Target, small ribosomal subunit protein uS10c: MGIQKLRIALKAYETSLLNDSCTQIINAVETGGVKAIGPIPLPTKRRIYCVLRSPHVNKDAREHFEMRTHKKIIDVYKPTDDVMENLRKLDLAAGVDVEIKSL

Starting antibody Fv: VH: QVQLVQSGAEVKKPGSSVKVSCKASGGTSNDYFISWVRQAPGQGLEYLGEVYLLSGSTNYNKKFKGRVTITADKSTSTAYMELSSLRSEDTAVYYCARHELGKYPWDPDYDYWGQGTMVTVSS VL: DVVMTQSPLSLPVTLGQPASISCRSSQSLEDDLGIMGLNWFQQRPGQSPRRLIYKGSNRDSGVPDRFSGSGSGTDFTLKISRVEAEDVGVYYCMQDFYDPDTFGQGTKLEIK

Predicted structure:
Amino acid sequence: MGIQKLRIALKAYETSLLNDSCTQIINAVETGGVKAIGPIPLPTKRRIYCVLRSPHVNKDAREHFEMRTHKKIIDVYKPTDDVMENLRKLDLAAGVDVEIKSL
Amino acid sequence: QVQLVQSGAEVKKPGSSVKVSCKASGGTSNDYFISWVRQAPGQGLEYLGEVYLLSGSTNYNKKFKGRVTITADKSTSTAYMELSSLRSEDTAVYYCARHELGKYPWDPDYDYWGQGTMVTVSS
Amino acid sequence: DVVMTQSPLSLPVTLGQPASISCRSSQSLEDDLGIMGLNWFQQRPGQSPRRLIYKGSNRDSGVPDRFSGSGSGTDFTLKISRVEAEDVGVYYCMQDFYDPDTFGQGTKLEIK
Repeated sequence: MGIQKLRIALKAYETSLLNDSCTQIINAVETGGVKAIGPIPLPTKRRIYCVLRSPHVNKDAREHFEMRTHKKIIDVYKPTDDVMENLRKLDLAAGVDVEIKSL
Repeated sequence: QVQLVQSGAEVKKPGSSVKVSCKASGGTSNDYFISWVRQAPGQGLEYLGEVYLLSGSTNYNKKFKGRVTITADKSTSTAYMELSSLRSEDTAVYYCARHELGKYPWDPDYDYWGQGTMVTVSS
Repeated sequence: DVVMTQSPLSLPVTLGQPASISCRSSQSLEDDLGIMGLNWFQQRPGQSPRRLIYKGSNRDSGVPDRFSGSGSGTDFTLKISRVEAEDVGVYYCMQDFYDPDTFGQGTKLEIK
């Protein structure tokens, strides 16, 4: 039974790494002769971390760190077995998390 | 501006094959699909399969697997549908349709239909 | 195969009055982002089908704004706010989320 759509979700802390990885995926899909839709930007997740500089120092000297997780989705229209194999062989940069779902 | 012109009506005997053409004119890209849909007299619509014009990649409704062959010639922007081992129940109007999917989900998609080709399978 | 069930199958309407056509799918046609694989087609007598609505609620180019699509999951509706004489024909819903693409049985809209 064929898959009508495949959804590739990417997330990274670095937008440049995310965009480069999206380009690689789109190229791999289109080289395999299959239509790619996207990249579709998703809302950025933001986490704020509160870390004390020292346990022996004034608590008002706390530091706040902000980390943003950038996410994009690529939809692959009616993927073939060849495209699926090409996607499994991709060597994406460290720091990019990739999740693949079937519809 | 985009137009799909199909080949003319055909009368066929059971057990033979028919090949219907669909020529797309207008537009500037081969980044589209041609699908084939049929409609028996007084009946609804039924999907047969499709081809991605740019690559020639195909997808078939498994109901027709083994009898339907869809091909494309992107140099002439023409798709072909061949149905073999014809039966009387294959008598129908056969439509081609052009589907242009946007690069992004918020981009518009476009849909264009051919005029239909009547295929009659005499018993 | 995903089964698409339309109601009513025959819809007589007085000119200028609203019309509503229901379509139910055997599987959800909505993805994680709320994108829907439900389309509506119009086939006027003796003509090729014409897409009116795609992705659940988007009107195609050139489709009058009296046509609207709504719904989610497995239940979808096509509405015509004020029926005109040119709206006579058969209306089909169609899903393109699951292989193969499948159509509803059609709803014949007539002016009474």

The site spanned the target's Gly33–Pro41 loop, the nearby Tyr77 and Lys78, and a basic strand surface carrying Lys5, Arg7 and Lys101. The heavy chain covered the loop and Tyr77–Lys78, while the light chain faced the basic strands. Below, H: and L: mark heavy- and light-chain residues, unprefixed residues belong to the target, and numbering is sequential along each chain. All structures and binding effects were model predictions, and experiments might show otherwise.

Design 1 applied H:Ser55Thr + H:Tyr104Leu to the starting Fv, the first incumbent. H:Ser55 in CDR-H2 had rested on Gly33 and hydrogen-bonded to its backbone, while H:Tyr104 in CDR-H3 had covered Gly38 and Pro39. In predicted binding, the pair was a large step backward from the incumbent. No reliable pose emerged. Either mutation could have spoiled the close fit along the target loop.

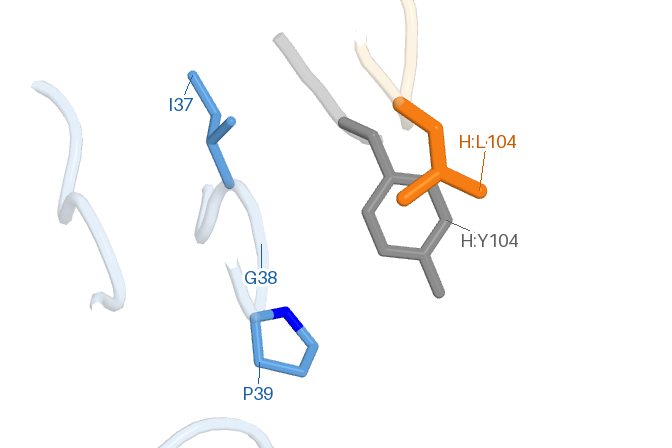
H:Tyr104Leu overlaid on the incumbent's pose, with the old side chain gray, the new one orange, and target Ile37, Gly38 and Pro39 blue. Here and below, any dashes link polar atoms that lie close in one sampled model; the text goes by what most predictions agree on, which may be fewer bonds.

Design 2, H:Tyr104Met + L:Leu33Glu, replaced the same tyrosine and a CDR-L1 leucine that had leaned on Arg7 and Leu42. It was predicted to be a much worse binder. The Fv could not be placed with confidence. Glutamate might seem a natural partner for Arg7, but any attraction apparently failed to make up for the lost ring or leucine packing.

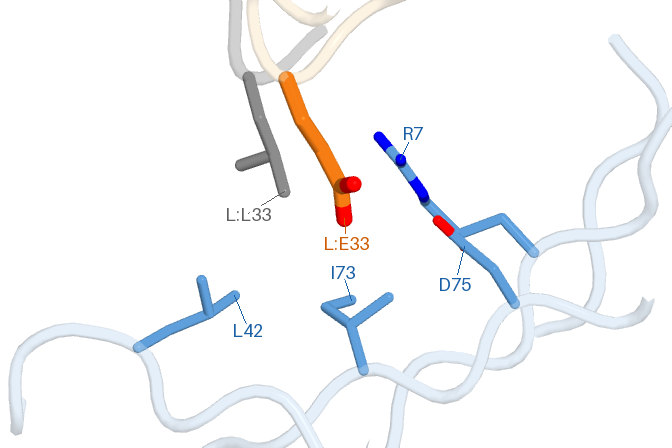
L:Leu33Glu overlaid on the incumbent's pose, near Arg7, Leu42, Ile73 and Asp75.

Design 3, H:Gly102Ile, changed a CDR-H3 glycine that had only grazed Lys35 and Ile37. The computed change in binding was a large decrease. The new contacts were uncertain, but a bulky, β-branched residue may have crowded the interface or prevented a backbone shape that glycine allowed.

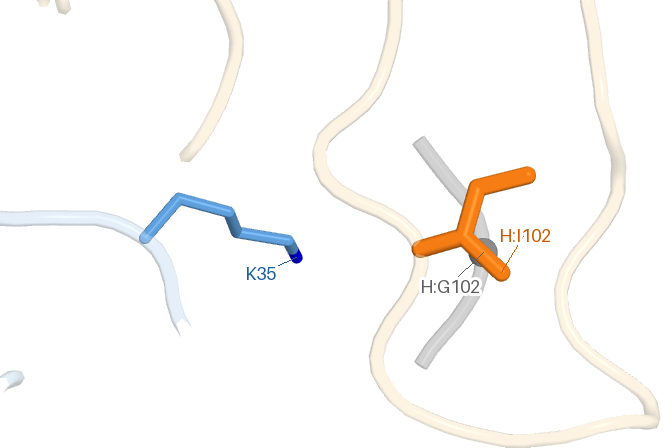
H:Gly102Ile overlaid on the incumbent's pose, beside Lys35.

Design 4 combined H:Pro105Phe + L:Leu33Asp. The CDR-H3 proline had sat against Ile37 and Ile40, and the leucine against Arg7 and Leu42. Modelled binding fell far behind the incumbent's. No dependable complex was obtained. Both mutations altered nonpolar contacts, one by adding bulk and the other charge, so either could have been responsible.

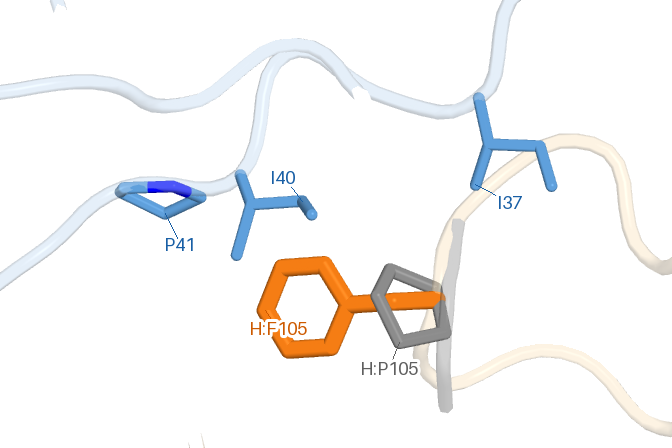
H:Pro105Phe overlaid on the incumbent's pose, near Ile37, Ile40 and Pro41.

Design 5, H:Pro105Ile + L:Asp99Pro, changed that proline and a CDR-L3 aspartate that had brushed Gly2 and Gln4. The expected result was a far weaker binder. Its pose remained unresolved. Removing proline from one loop and adding it to another may have reshaped both.

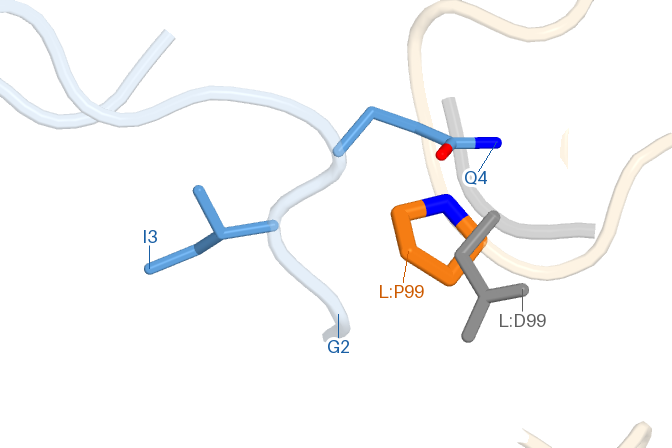
L:Asp99Pro with Gly2, Ile3 and Gln4.

Design 6, H:Ser57Asp, replaced a CDR-H2 serine in marginal contact with Gly33 and Thr80. Predicted binding decreased sharply. The model offered no trustworthy contacts. A carboxylate may have been unwelcome near the loop's backbone carbonyls, to which it could not donate a hydrogen bond.

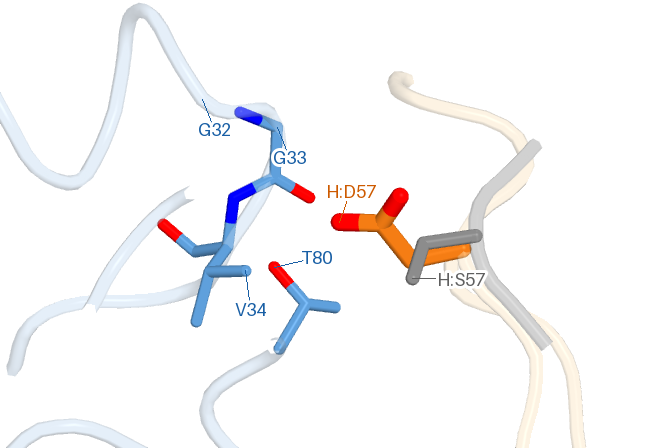
H:Ser57Asp overlaid on the incumbent's pose, near Gly32, Gly33, Val34 and Thr80.

Design 7 was L:Asp31Leu + L:Phe97Tyr. The aspartate had formed salt bridges with Lys5 and Arg7, although it lay near the like-charged Asp75, and the phenylalanine had skimmed Gln4, Lys5 and Leu103. For computed binding, this was a major setback. No clear pose formed. Losing the salt bridges was a plausible cause, though neither mutation was tested alone.

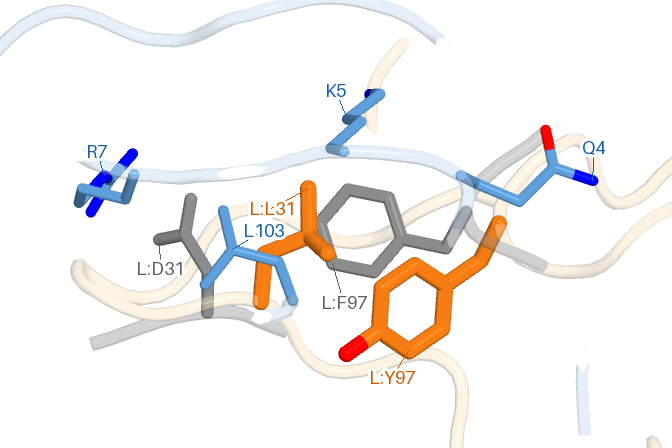
L:Asp31Leu + L:Phe97Tyr with Gln4, Lys5, Arg7 and Leu103.

Design 8, H:Tyr52His + H:Asn59Arg, altered CDR-H2, where the tyrosine had lain across Gly33, Val34 and Lys35 and the asparagine against Lys78. The prediction was a much poorer binder. Its placement was uncertain. The smaller ring may have covered the loop less well, or arginine may have repelled Lys78.

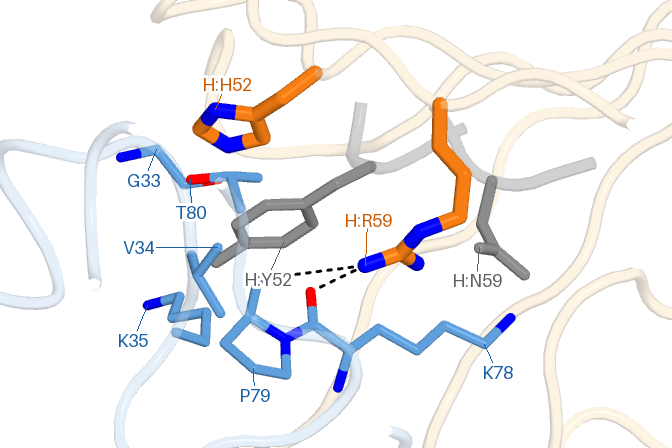
H:Tyr52His + H:Asn59Arg with Gly33–Lys35 and Lys78–Thr80.

Design 9 made H:Pro105Ile alone, at the contact with Ile37 and Ile40. The modelled effect on binding was a steep drop. No convincing pose was found. Because isoleucine is also nonpolar, proline's compact shape or backbone constraint probably mattered, which would fit the phenylalanine variant too.

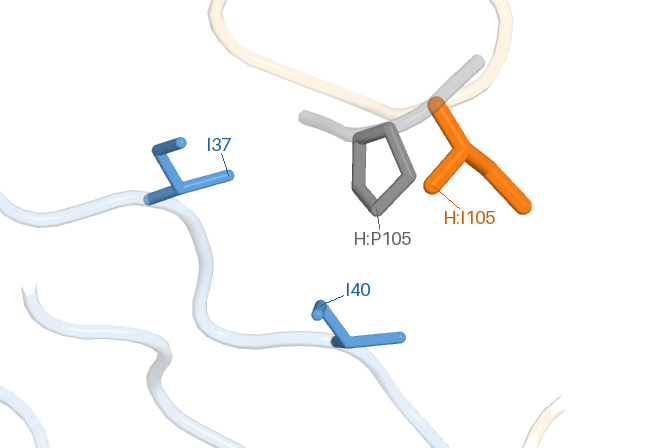
H:Pro105Ile overlaid on the incumbent's pose, beside Ile37 and Ile40.

Design 10 isolated H:Ser55Thr, at the hydrogen bond to the Gly33 backbone. In predicted binding, it was a long step back from the incumbent. The contacts could not be established. Threonine kept a hydroxyl, so its extra methyl group may not have fitted. This mutation alone could have accounted for design 1.

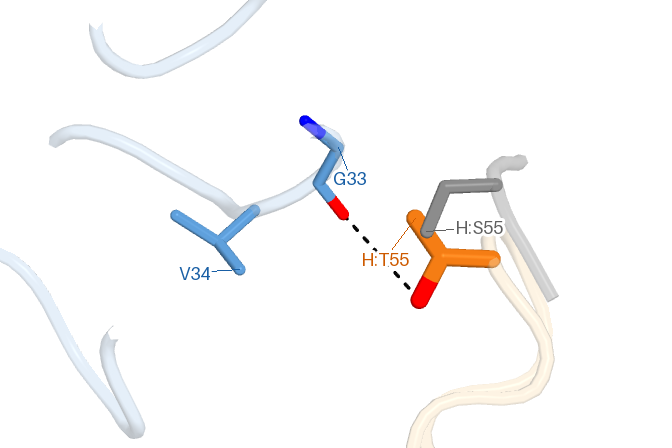
H:Ser55Thr with Gly33 and Val34.

Design 11, L:Asp32Arg, reversed the charge of a CDR-L1 residue that had formed a salt bridge with Lys101. It was computed to be a far worse binder. The model settled on no pose, plausibly because a positive side chain now faced an already basic surface.

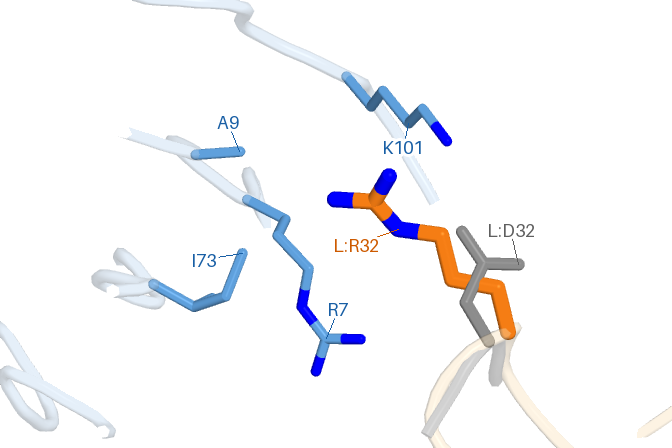
L:Asp32Arg overlaid on the incumbent's pose, near Arg7, Ala9, Ile73 and Lys101.

Design 12, H:Tyr104Phe, removed only the hydroxyl from the ring covering Gly38 and Pro39. The predicted change in binding was a large decrease. The pose was again unreliable. Together with the leucine and methionine variants, this suggested a need for tyrosine itself, although the starting contacts did not explain why the hydroxyl would matter.

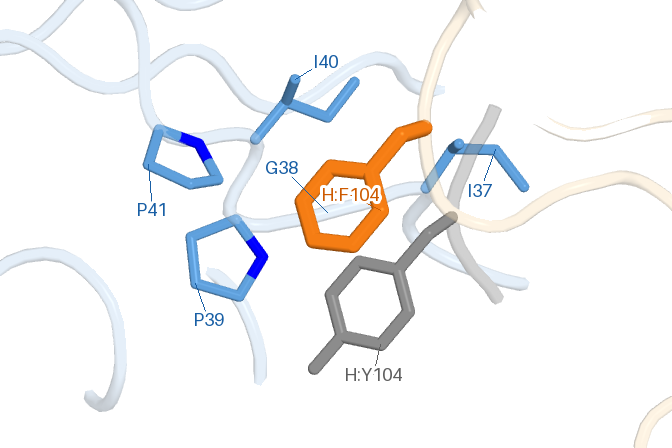
H:Tyr104Phe with Ile37–Pro41.

Design 13, H:Gly102Asn + L:Asp31Tyr, replaced the glycine near Lys35 and Ile37 and the aspartate paired with Lys5 and Arg7. Expected binding was far below the incumbent's. No firm contacts could be assigned. As with the earlier substitutions at these positions, a restricted CDR-H3 backbone or lost charge pairing could have been the cause.

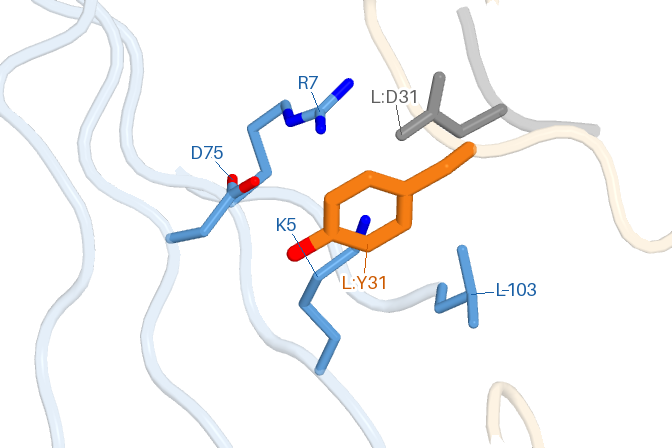
L:Asp31Tyr overlaid on the incumbent's pose, near Lys5, Arg7, Asp75 and Leu103.

Design 14 was L:Ile35Asp + L:Asp101Ala. The isoleucine had just reached Arg7, and the aspartate had hydrogen-bonded to Gln4. Essentially no change in binding was predicted, and the starting Fv remained the incumbent. L:Asp35 found no lasting partner, and L:Ala101 only grazed Met1 and Ile3. Elsewhere, H:Phe33 met Gly2, H:Tyr47 met Met1, and H:Glu50 traded its Lys78 salt bridge for a hydrogen bond to the Ile3 backbone. H:Tyr52 left Gly33 and H:Tyr104 left Pro39. Gains at the target's N-terminus seemed to balance the losses.

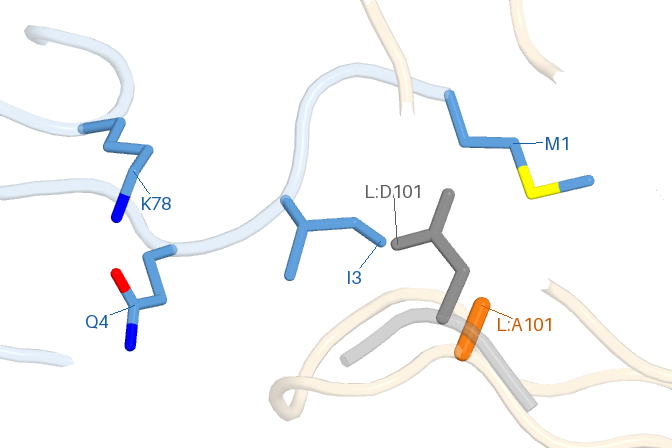
L:Asp101Ala with Met1, Ile3, Gln4 and Lys78.

Design 15, H:His99Lys, changed a CDR-H3 residue that had made no consistent target contact. Computed binding increased, and this design became the incumbent. H:Lys99 hydrogen-bonded to Tyr77, as H:Glu50 now also did. Lysine's reach probably helped build a polar network around Tyr77. That apparently outweighed its closeness to the like-charged Lys78 and the lost packing of H:Asp31 against Lys35 and H:Tyr104 against Pro39.

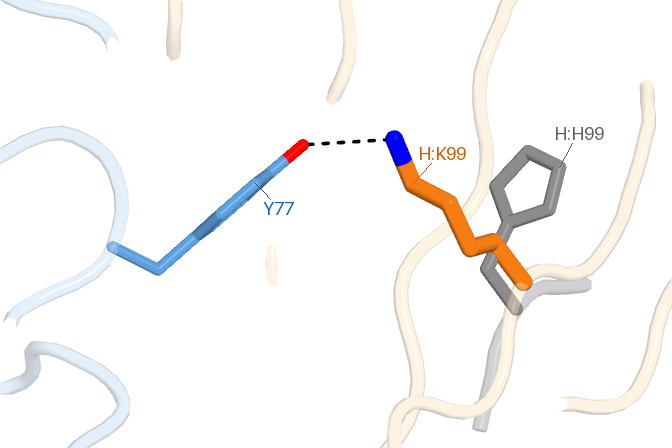
H:His99Lys with Tyr77.

Design 16 added H:Ser57Thr + H:Lys103Tyr to that incumbent. The serine had lightly touched Gly33 and Thr80, and the lysine had shared a backbone-to-backbone hydrogen bond with Gly38. In predicted binding, the pair was an improvement, and both mutations were carried forward. H:Thr57 hydrogen-bonded to the Gly33 backbone, while H:Tyr103 lay on Gly38 and hydrogen-bonded to the Pro39 backbone. H:Lys99 no longer sat close to Lys78, and H:Leu101 lost its backbone hydrogen bond to Lys35. Both new residues seemed suited to exposed main chain, but their contributions could not be separated.

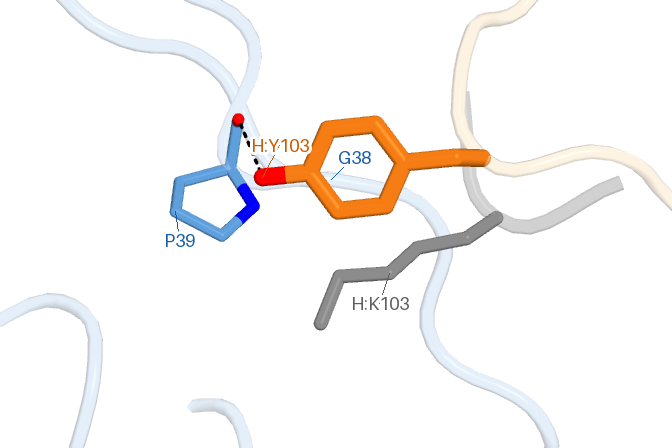
H:Lys103Tyr with Gly38 and Pro39.

Design 17, H:Thr57Asn + H:Tyr103Lys, changed the residues now holding Gly33 and Gly38–Pro39. It was modelled as a worse binder and was not kept. H:Asn57 hydrogen-bonded to the backbones of Gly32 and Gly33, and H:Lys103 restored the backbone bond to Gly38. H:Leu101 exchanged packing against Lys35 for a backbone hydrogen bond, H:Tyr104 shifted from Ile40 to Gly38, H:Trp106 gained Pro41, and H:Glu50 stopped packing against Tyr77. The added hydrogen bonds may have been worth less than the lost packing.

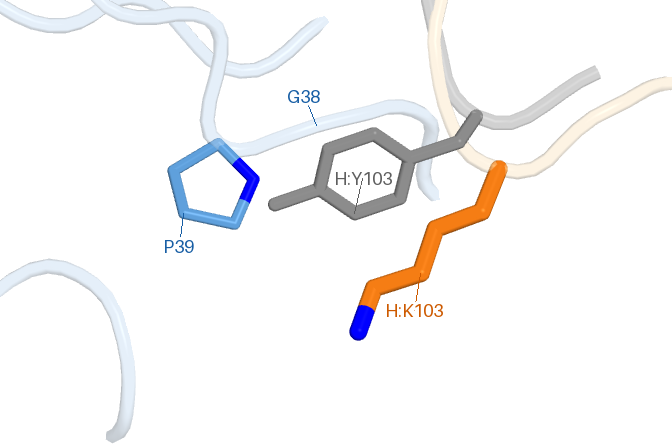
H:Tyr103Lys with Gly38 and Pro39.

Design 18, H:Asp31Ser + H:Tyr103Asp, replaced the CDR-H1 aspartate salt-bridged to Lys35 and the tyrosine on Gly38–Pro39. The expected change in binding was a large decrease, so the incumbent stood. H:Ser31 scarcely reached Lys35, while H:Asp103 took over the salt bridge and bonded backbone to backbone with Gly38. H:Tyr104 again moved from Ile40 to Gly38, and H:Pro105 gained Ile37. H:Glu50 lost its Tyr77 packing, L:Asp96 lost its backbone hydrogen bond to Gln4, and L:Asp31 approached Asp75. The relocated salt bridge apparently could not compensate for the missing ring and these wider shifts.

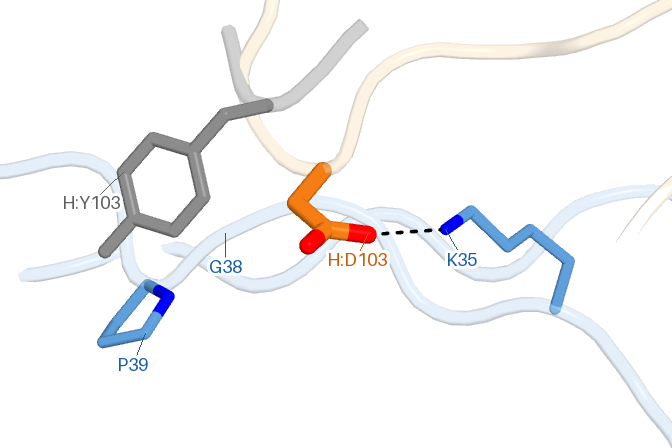
H:Tyr103Asp with Lys35, Gly38 and Pro39.

The best overall was design 16, carrying H:Ser57Thr + H:His99Lys + H:Lys103Tyr. It was predicted to bind far better than the starting Fv, and its interface was modelled with confidence.

Final Fv: VH: QVQLVQSGAEVKKPGSSVKVSCKASGGTSNDYFISWVRQAPGQGLEYLGEVYLLSGTTNYNKKFKGRVTITADKSTSTAYMELSSLRSEDTAVYYCARKELGYYPWDPDYDYWGQGTMVTVSS VL: DVVMTQSPLSLPVTLGQPASISCRSSQSLEDDLGIMGLNWFQQRPGQSPRRLIYKGSNRDSGVPDRFSGSGSGTDFTLKISRVEAEDVGVYYCMQDFYDPDTFGQGTKLEIK

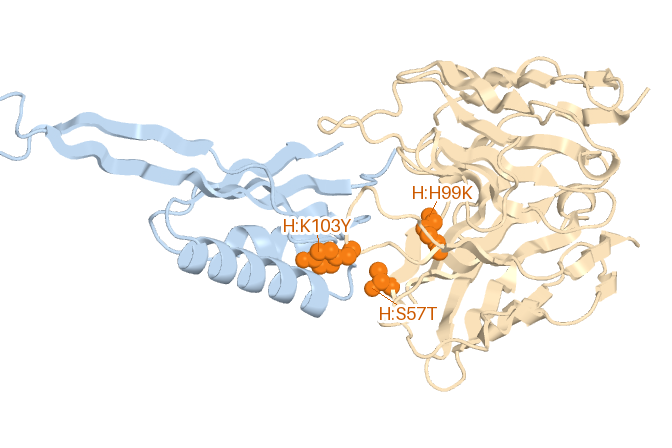
The whole final complex, with the target pale blue, the Fv pale orange, and side chains differing from the start as orange spheres.

Along the target loop, the predictions favored aromatic packing and hydrogen bonds to exposed backbone. H:Tyr52 covered Gly33–Lys35, the small hydroxyl residues H:Ser55 and H:Thr57 held Gly33, and H:Tyr103 engaged Gly38–Pro39, although the last two residues were only introduced together. H:Tyr104, H:Pro105 and H:Trp106 gathered around Ile40. H:Phe33 and H:Leu101 lay against Lys35 and Tyr77, and the long donor H:Lys99 reached Tyr77.

Opposite the basic residues, the predictions favored acids: H:Asp31 for Lys35, H:Glu50 and L:Asp99 for Lys78, L:Asp31 for Arg7, and L:Asp32 for Arg7 and Lys101. They argued against a positive charge at L:Asp32, an acid at H:Thr57, bulk at H:Gly102 and replacement of H:Pro105. Paired mutations also cast doubt on acids at L:Leu33 and on removing L:Asp31. Even the conservative H:Ser55Thr and H:Tyr104Phe each carried a large predicted cost, so the models favored keeping serine and tyrosine at those positions.